# A nanobody on the helices of an Hpt domain

The starting design is a 124-residue nanobody that lies across a helical face of its target, an Hpt domain-containing protein from Dyadobacter. All structures and outcomes here come from computation, not from an assay.

Target sequence: MDLTFLRNLMNGDERLVSNFVRIFREQAPKQIEEIQEALANEDWENFSNLVHSLKTQFAYLGLTDLSEQMKIMEFEVDNGDKNLLKPLLEHFHKEFRILSEKELQ

Starting design: QVQLVETGGGLVQPGGSLRLSCTASGFTINDYFMNWVRQAPGKGLEWLSLITAHVNLTSYADSVKGRFTISRDNAKNTLYLQMNSLQPDDTAVYFCARYDYDLDDLSGPVSYHWGQGTQVTVSS

Predicted structure:
Amino acid sequence: MDLTFLRNLMNGDERLVSNFVRIFREQAPKQIEEIQEALANEDWENFSNLVHSLKTQFAYLGLTDLSEQMKIMEFEVDNGDKNLLKPLLEHFHKEFRILSEKELQ
Amino acid sequence: QVQLVETGGGLVQPGGSLRLSCTASGFTINDYFMNWVRQAPGKGLEWLSLITAHVNLTSYADSVKGRFTISRDNAKNTLYLQMNSLQPDDTAVYFCARYDYDLDDLSGPVSYHWGQGTQVTVSS
Repeated sequence: MDLTFLRNLMNGDERLVSNFVRIFREQAPKQIEEIQEALANEDWENFSNLVHSLKTQFAYLGLTDLSEQMKIMEFEVDNGDKNLLKPLLEHFHKEFRILSEKELQ
Repeated sequence: QVQLVETGGGLVQPGGSLRLSCTASGFTINDYFMNWVRQAPGKGLEWLSLITAHVNLTSYADSVKGRFTISRDNAKNTLYLQMNSLQPDDTAVYFCARYDYDLDDLSGPVSYHWGQGTQVTVSS
């Protein structure tokens, strides 16, 4: 994580930064489950909204690679090849699990 | 186009309450940090409060802490400022503001987009 941008927006309030990160850690797994469900149900509008939301959250936390993966899935669901979403999401899950083991302990 | 429209200002007696609204268009309010700022007659801008994107965390200037409450209604794409225990020195034009940055490239400059403002007058 790189929290420099988030600190700048929060005027250096470290308690607010810490609370933002804590709530993100609690909520992100649930949002990722919702993305998986949206894929399984072919709910493309909800899939698009959820990946868009995670893209911006990852960006605020300086998690640029994960944010880019959300951006790619957002493009494919809206404008591209929906057959690519399952392998893209599987790759994302692997990388998010690694993040969770490092940053959520 | 990004647009912010503040409403709810007016004349109120000391000790009174007002609720300001800021309706956003051209963007999703939950994607951005949102702020309230005011400008009293003949004075500079004073930052009052923010609410964080996605996560409903809030922060307040000491001058309004405990009296003002920022909130957001994502279904209406609207930001609120509940103002209680108003005093004459709360008289100002109140603005909502969004930080303007590229969510796809946070290395760029950060600036502000302001609404037109709404006048609040607290008079005995």

Numbering runs sequentially along each chain, not by an antibody scheme, and residues belong to the binder unless marked as the target's.

In CDR1, F33 rests on target L6, L9, M10, F20 and Y60, while D31 hydrogen-bonds to target H52. CDR2 lays V55 and L57 over target F20 and I23, and its H54 hydrogen-bonds to target S53 and T56. CDR3 gathers Y101, L103 and L106 around target Y60. Each new design is made from the best so far, called the working design, and compared with it.

## The margins of CDR1 and CDR2

L50F+S59G takes predicted binding far below that of the starting design. L50 grazes target L9, M10 and L16, and S59 grazes target D13 and L16. The variant cannot be placed reliably, so crowding by the new ring is only a conjecture.

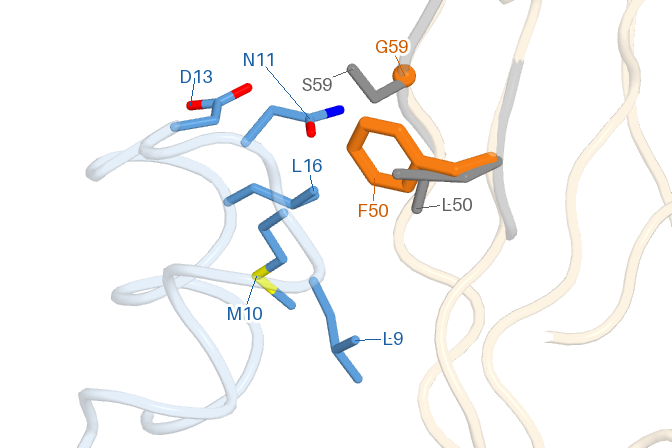
L50F+S59G laid onto the earlier pose near target L9, M10, D13 and L16, with old side chains gray, new ones orange and target residues blue. The close-ups each come from a single predicted structure, whose polar contacts are dashed; only those that persist from model to model count as bonds in the text.

The D31S+L50H design is expected to bind far less tightly than the starting design. It too has no dependable pose. Serine may be too short to keep the bond to target H52, or histidine may suit the nonpolar surroundings of position 50 poorly.

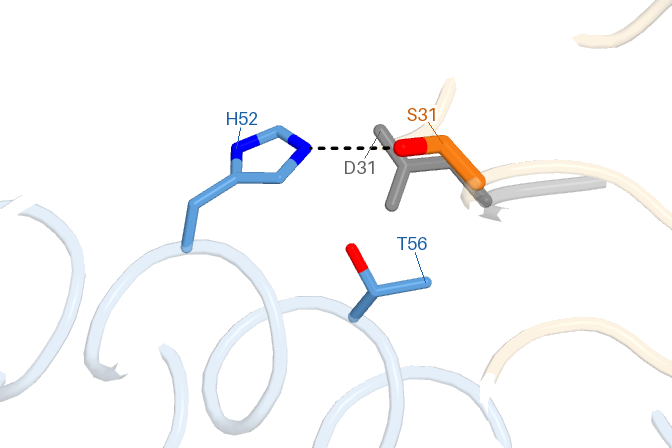
D31S beside target H52 and T56.

## CDR2 against target T56, Q57 and Y60

With T52V+H54V, predicted affinity improves, and this becomes the working design. V52 keeps threonine's contact with target F20 and adds target Y60. V54 gives up histidine's hydrogen bonds and nestles against target S53, T56, Q57 and Y60. Compact nonpolar packing seems to serve this patch better than those bonds do, though neither mutation can be credited alone.

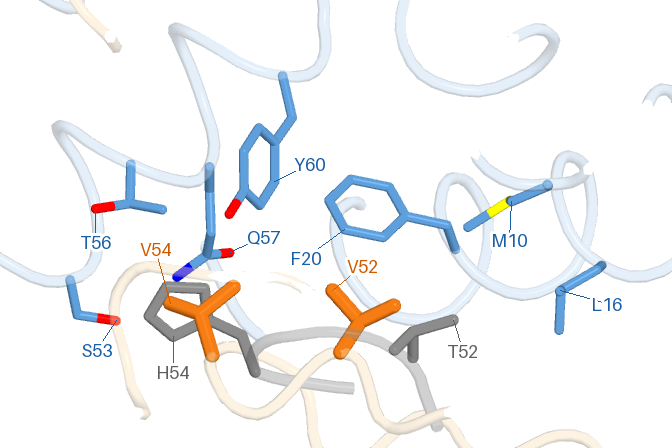
T52V+H54V among target F20, S53, T56, Q57 and Y60.

N30D+A53G raises predicted binding again, and both mutations are carried forward. N30 has no lasting contact, and D30 only brushes target T56. Position 53 now has no steady partner as either alanine or glycine. The contacts do not explain the gain.

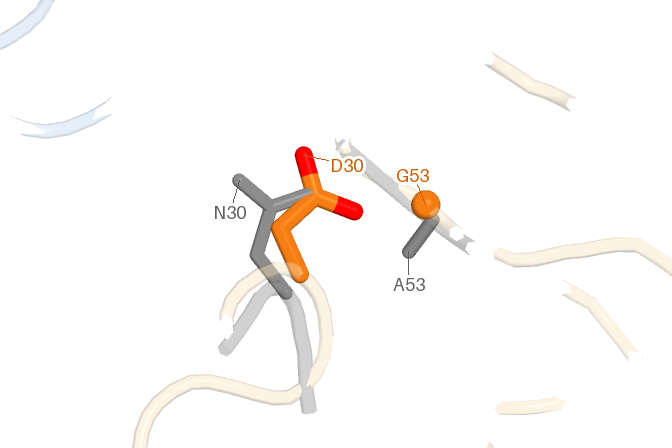
N30D+A53G, with no target residue near enough to draw.

The D30N+V54G design is predicted to bind much less tightly than the working design. Position 30 loses only its faint touch, but glycine forfeits V54's packing on target T56, Q57 and Y60 and its backbone hydrogen bond to target Q27. The missing valine is the likelier cause.

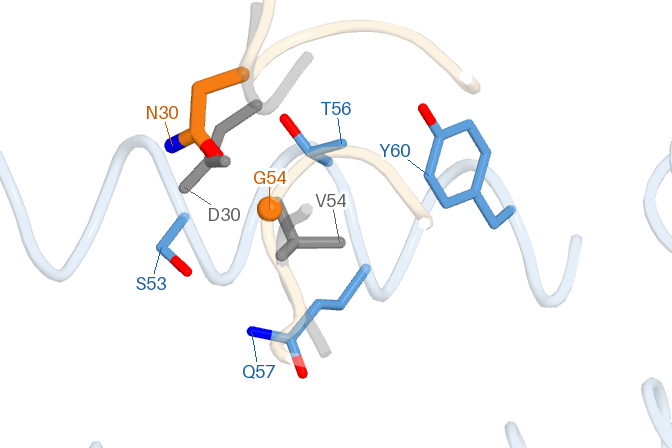
D30N+V54G with target S53, T56, Q57 and Y60.

## The middle of CDR3 and the CDR2 contacts

For Y101M+L103W, computed affinity is greatly diminished. M101 still lies against target F5, L9 and Y60 but lacks tyrosine's hydrogen bond to the last. W103 adds target A59 to leucine's contact with target Y60, while neighboring D104 loses a salt bridge to target K71. The extra bulk apparently cannot make up for the lost polar bonds.

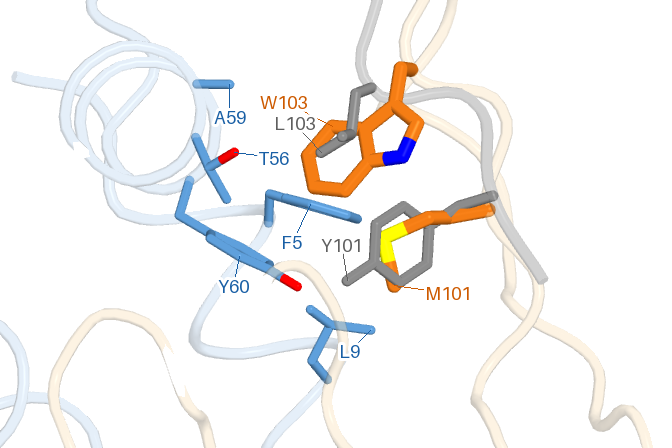
Y101M+L103W with target F5, L9, T56, A59 and Y60.

V54H+Y101M sends predicted binding sharply down. No trustworthy pose emerges, but the pair removes both the valine that fits against target T56, Q57 and Y60 and the tyrosine that bonds to target Y60. Either loss could matter.

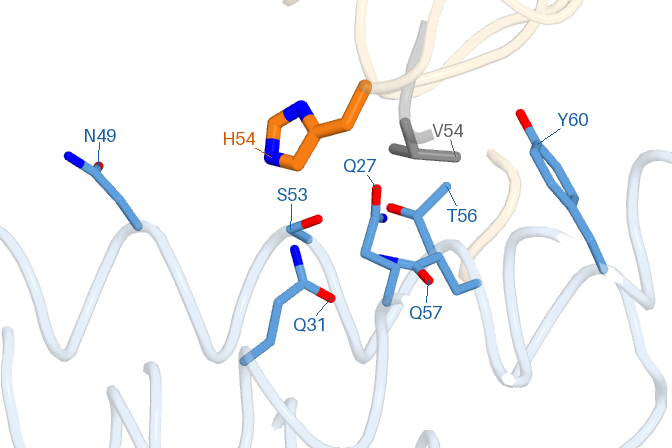
V54H laid onto the earlier pose near target Q27, S53, T56, Q57 and Y60.

The S59L+D104E design is expected to bind far more weakly than the working design. There, S59 touches target L16 and D104 pairs with target K71. Both replacements are larger and may fit poorly, even though glutamate keeps the charge. The variant's placement is too uncertain to tell.

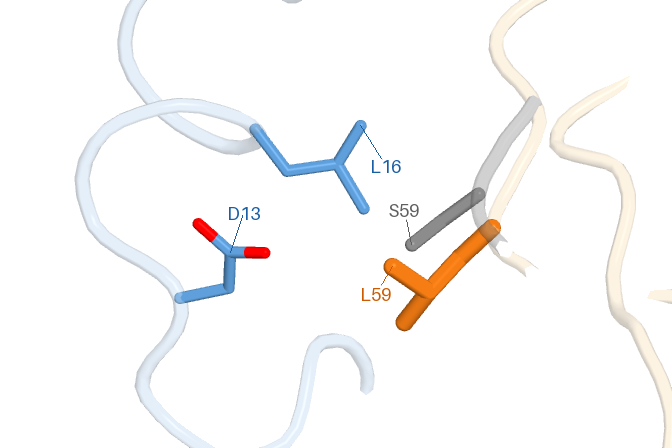
S59L beside target D13 and L16.

With V55I+Y101H, predicted affinity falls steeply. I55 keeps valine's contacts with target F20, I23 and Q57. H101 retains the hydrogen bond to target Y60 but no longer reaches target L9, and L106 slips off target A59 and Y60. This suggests that the bond is not enough without the packing around it.

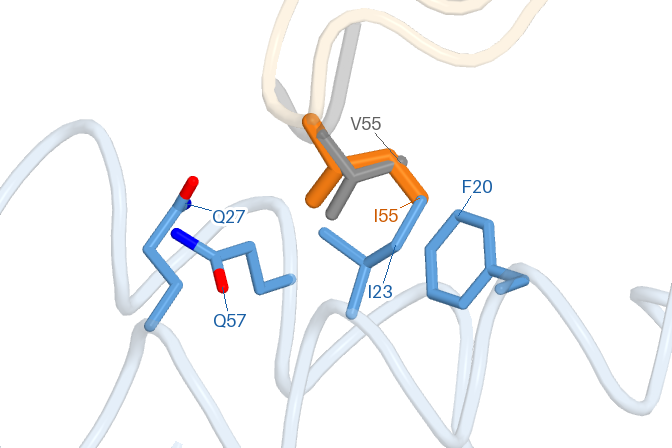
V55I among target F20, I23, Q27 and Q57.

V52L+Y101F lowers predicted binding. L52 meets target F20 and Y60 as valine does, and F101 keeps tyrosine's packing partners while losing its hydrogen bond. The milder setback would fit a role for both ring and hydroxyl at position 101, although the larger leucine may share the cost.

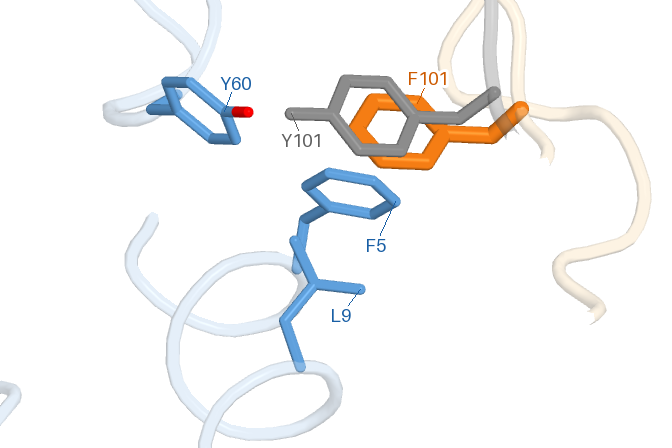
Y101F with target F5, L9 and Y60.

## Around target F5 and L9

The L106S+V110I design is predicted to bind less tightly than the working design. L106 spans target F5, A59 and Y60, whereas serine reaches only the first. I110 touches target L9 just as valine does. A small polar residue may cover this hydrophobic surface poorly, but an effect of isoleucine cannot be excluded.

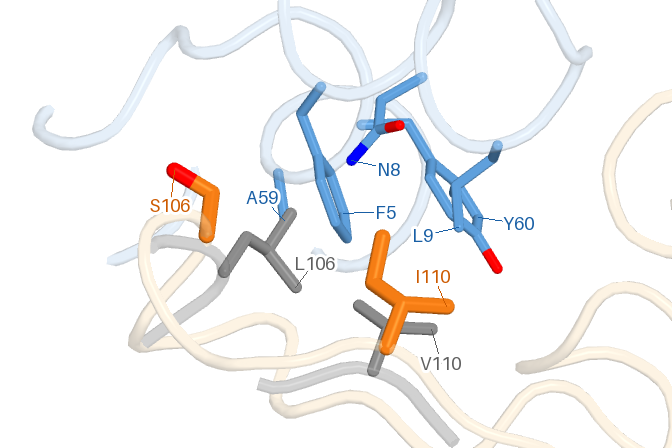
L106S+V110I with target F5, N8, L9, A59 and Y60.

For V54G+V110I, modelled affinity is much reduced. The variant has no reliable pose. Both designs containing V54G fare badly with different companions, which strengthens the inference that valine's packing on target T56, Q57 and Y60 matters.

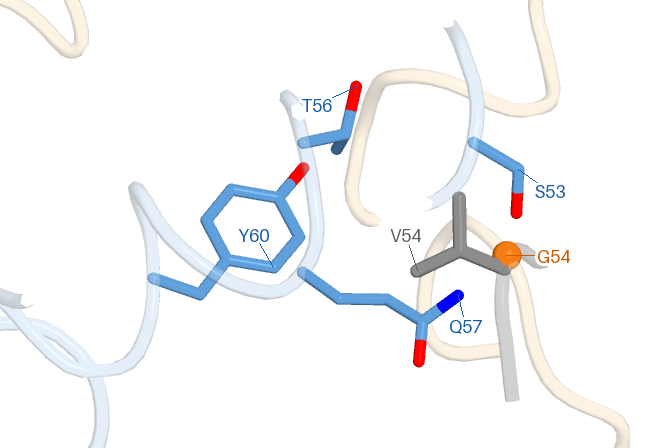
V54G laid onto the earlier pose near target S53, T56, Q57 and Y60.

F33L+L106M brings predicted binding down. F33 spreads over target L6, L9, M10 and Y60, but leucine holds only target L9. M106 keeps target F5 and A59 while letting go of target Y60. The broad aromatic ring is plausibly the greater loss.

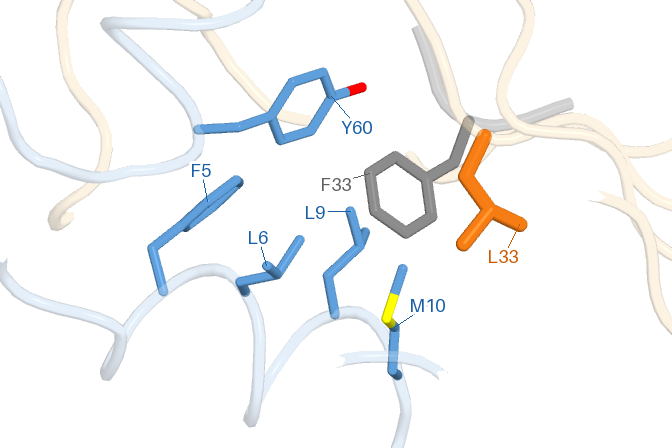
F33L among target F5, L6, L9, M10 and Y60.

The Y99Q+L106T design is expected to bind more tightly and becomes the working design. Q99 sheds tyrosine's packing on target L9 but preserves the hydrogen bond to that residue's backbone. T106 keeps only target F5, while L103 gains target F5 and T56, and L50 settles on target L16.

Smaller side chains may let other residues seat better. Serine at 106 has the same partner yet appears in a poorer design, so the difference could lie in threonine's methyl group or in the accompanying mutations.

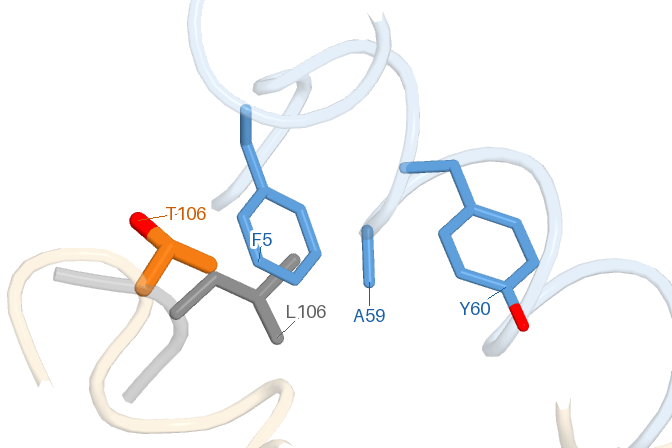
L106T with target F5, A59 and Y60.

## The target F20 patch and the CDR3 turn

With L57F+T106L, predicted affinity drops far below that of the new working design. F57 adds target M10 and N19 to leucine's contacts with target L16, F20 and I23, but L50 parts from target L16. The restored L106 touches only target F5, as threonine does. The ring may disturb neighboring packing, so a wider reach need not mean a better fit.

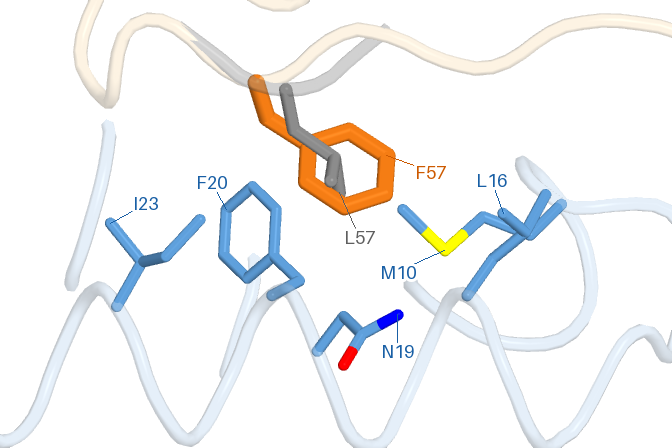
L57F among target M10, L16, N19, F20 and I23.

V55F+L103M cuts predicted binding severely. F55 keeps valine's partners and extends to target F24, but V54 loses its backbone bond to target Q27, and L50 and S59 leave target L16. Where L103 covers target F5, T56, A59 and Y60, methionine keeps only target A59. A displaced CDR2 and a looser CDR3 could both contribute.

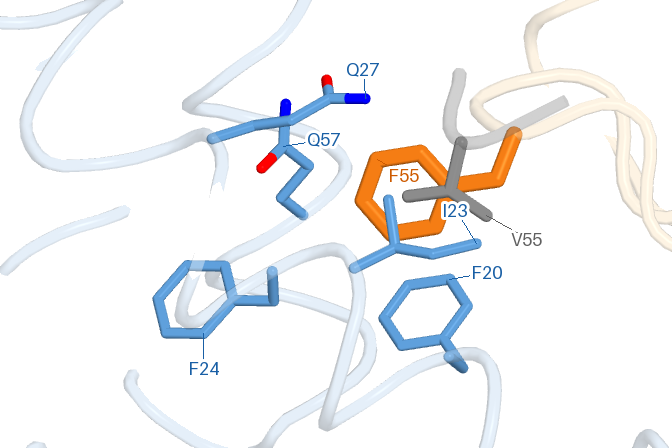
V55F with target F20, I23, F24, Q27 and Q57.

The L103I+D104I design is predicted to bind less tightly than the working design. Neither isoleucine makes lasting contact, so leucine's packing and the salt bridge to target K71 both disappear. Isoleucine cannot supply the charge at 104, and its branch near the backbone may be the wrong shape at 103.

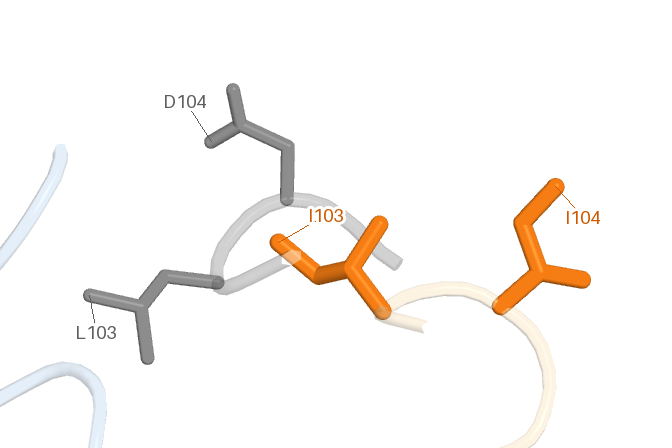
L103I+D104I with the old binder laid onto the new pose and no target residue near enough to draw.

For D31Y+L103Y, computed affinity is greatly diminished. Large rings replace the aspartate bonded to target H52 and the leucine seated among target F5, T56, A59 and Y60. Crowding is plausible, but there is no dependable pose to confirm it.

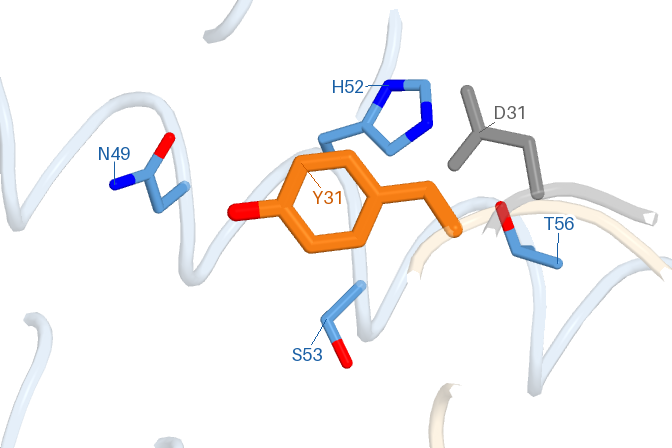
D31Y near target N49, H52, S53 and T56.

## The whole interface

The best design combines T52V+H54V, N30D+A53G and Y99Q+L106T. It is predicted to bind far better than the starting design, and its interface is modelled with confidence.

Final design: QVQLVETGGGLVQPGGSLRLSCTASGFTIDDYFMNWVRQAPGKGLEWLSLIVGVVNLTSYADSVKGRFTISRDNAKNTLYLQMNSLQPDDTAVYFCARQDYDLDDTSGPVSYHWGQGTQVTVSS

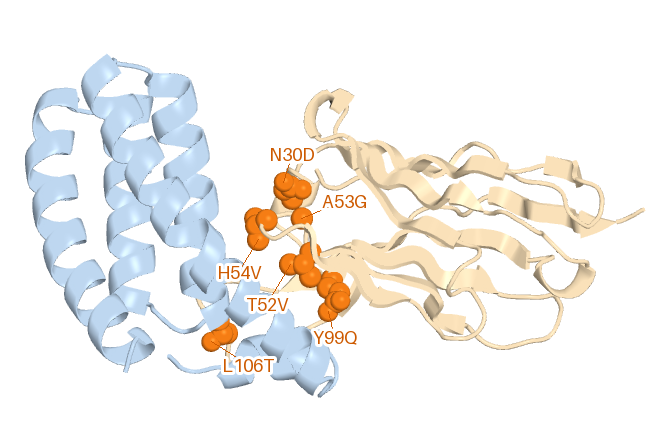
The final complex, with the target pale blue, the binder pale orange and side chains that differ from the start as orange spheres.

Because the mutations come in pairs, preferences at single positions remain inferences. The predictions favor aromatic residues over target L9 and Y60: phenylalanine at 33, and tyrosine at 101 for both packing and a hydrogen bond. Across target L16, F20, I23 and Q57 they favor moderate aliphatic side chains, with valines at 52, 54 and 55 and leucines at 50 and 57. Leucine at 103 spans target F5 to Y60, with a modest threonine nearby at 106.

Around this core, they favor D31 bonded to target H52, Q99 bonded to the backbone of target L9, and D104 paired with target K71. They disfavor aromatic rings at 50, 55, 57 and 103, glycine or histidine at 54, and replacements that give up the reach of F33 and Y101 or the surrounding polar bonds.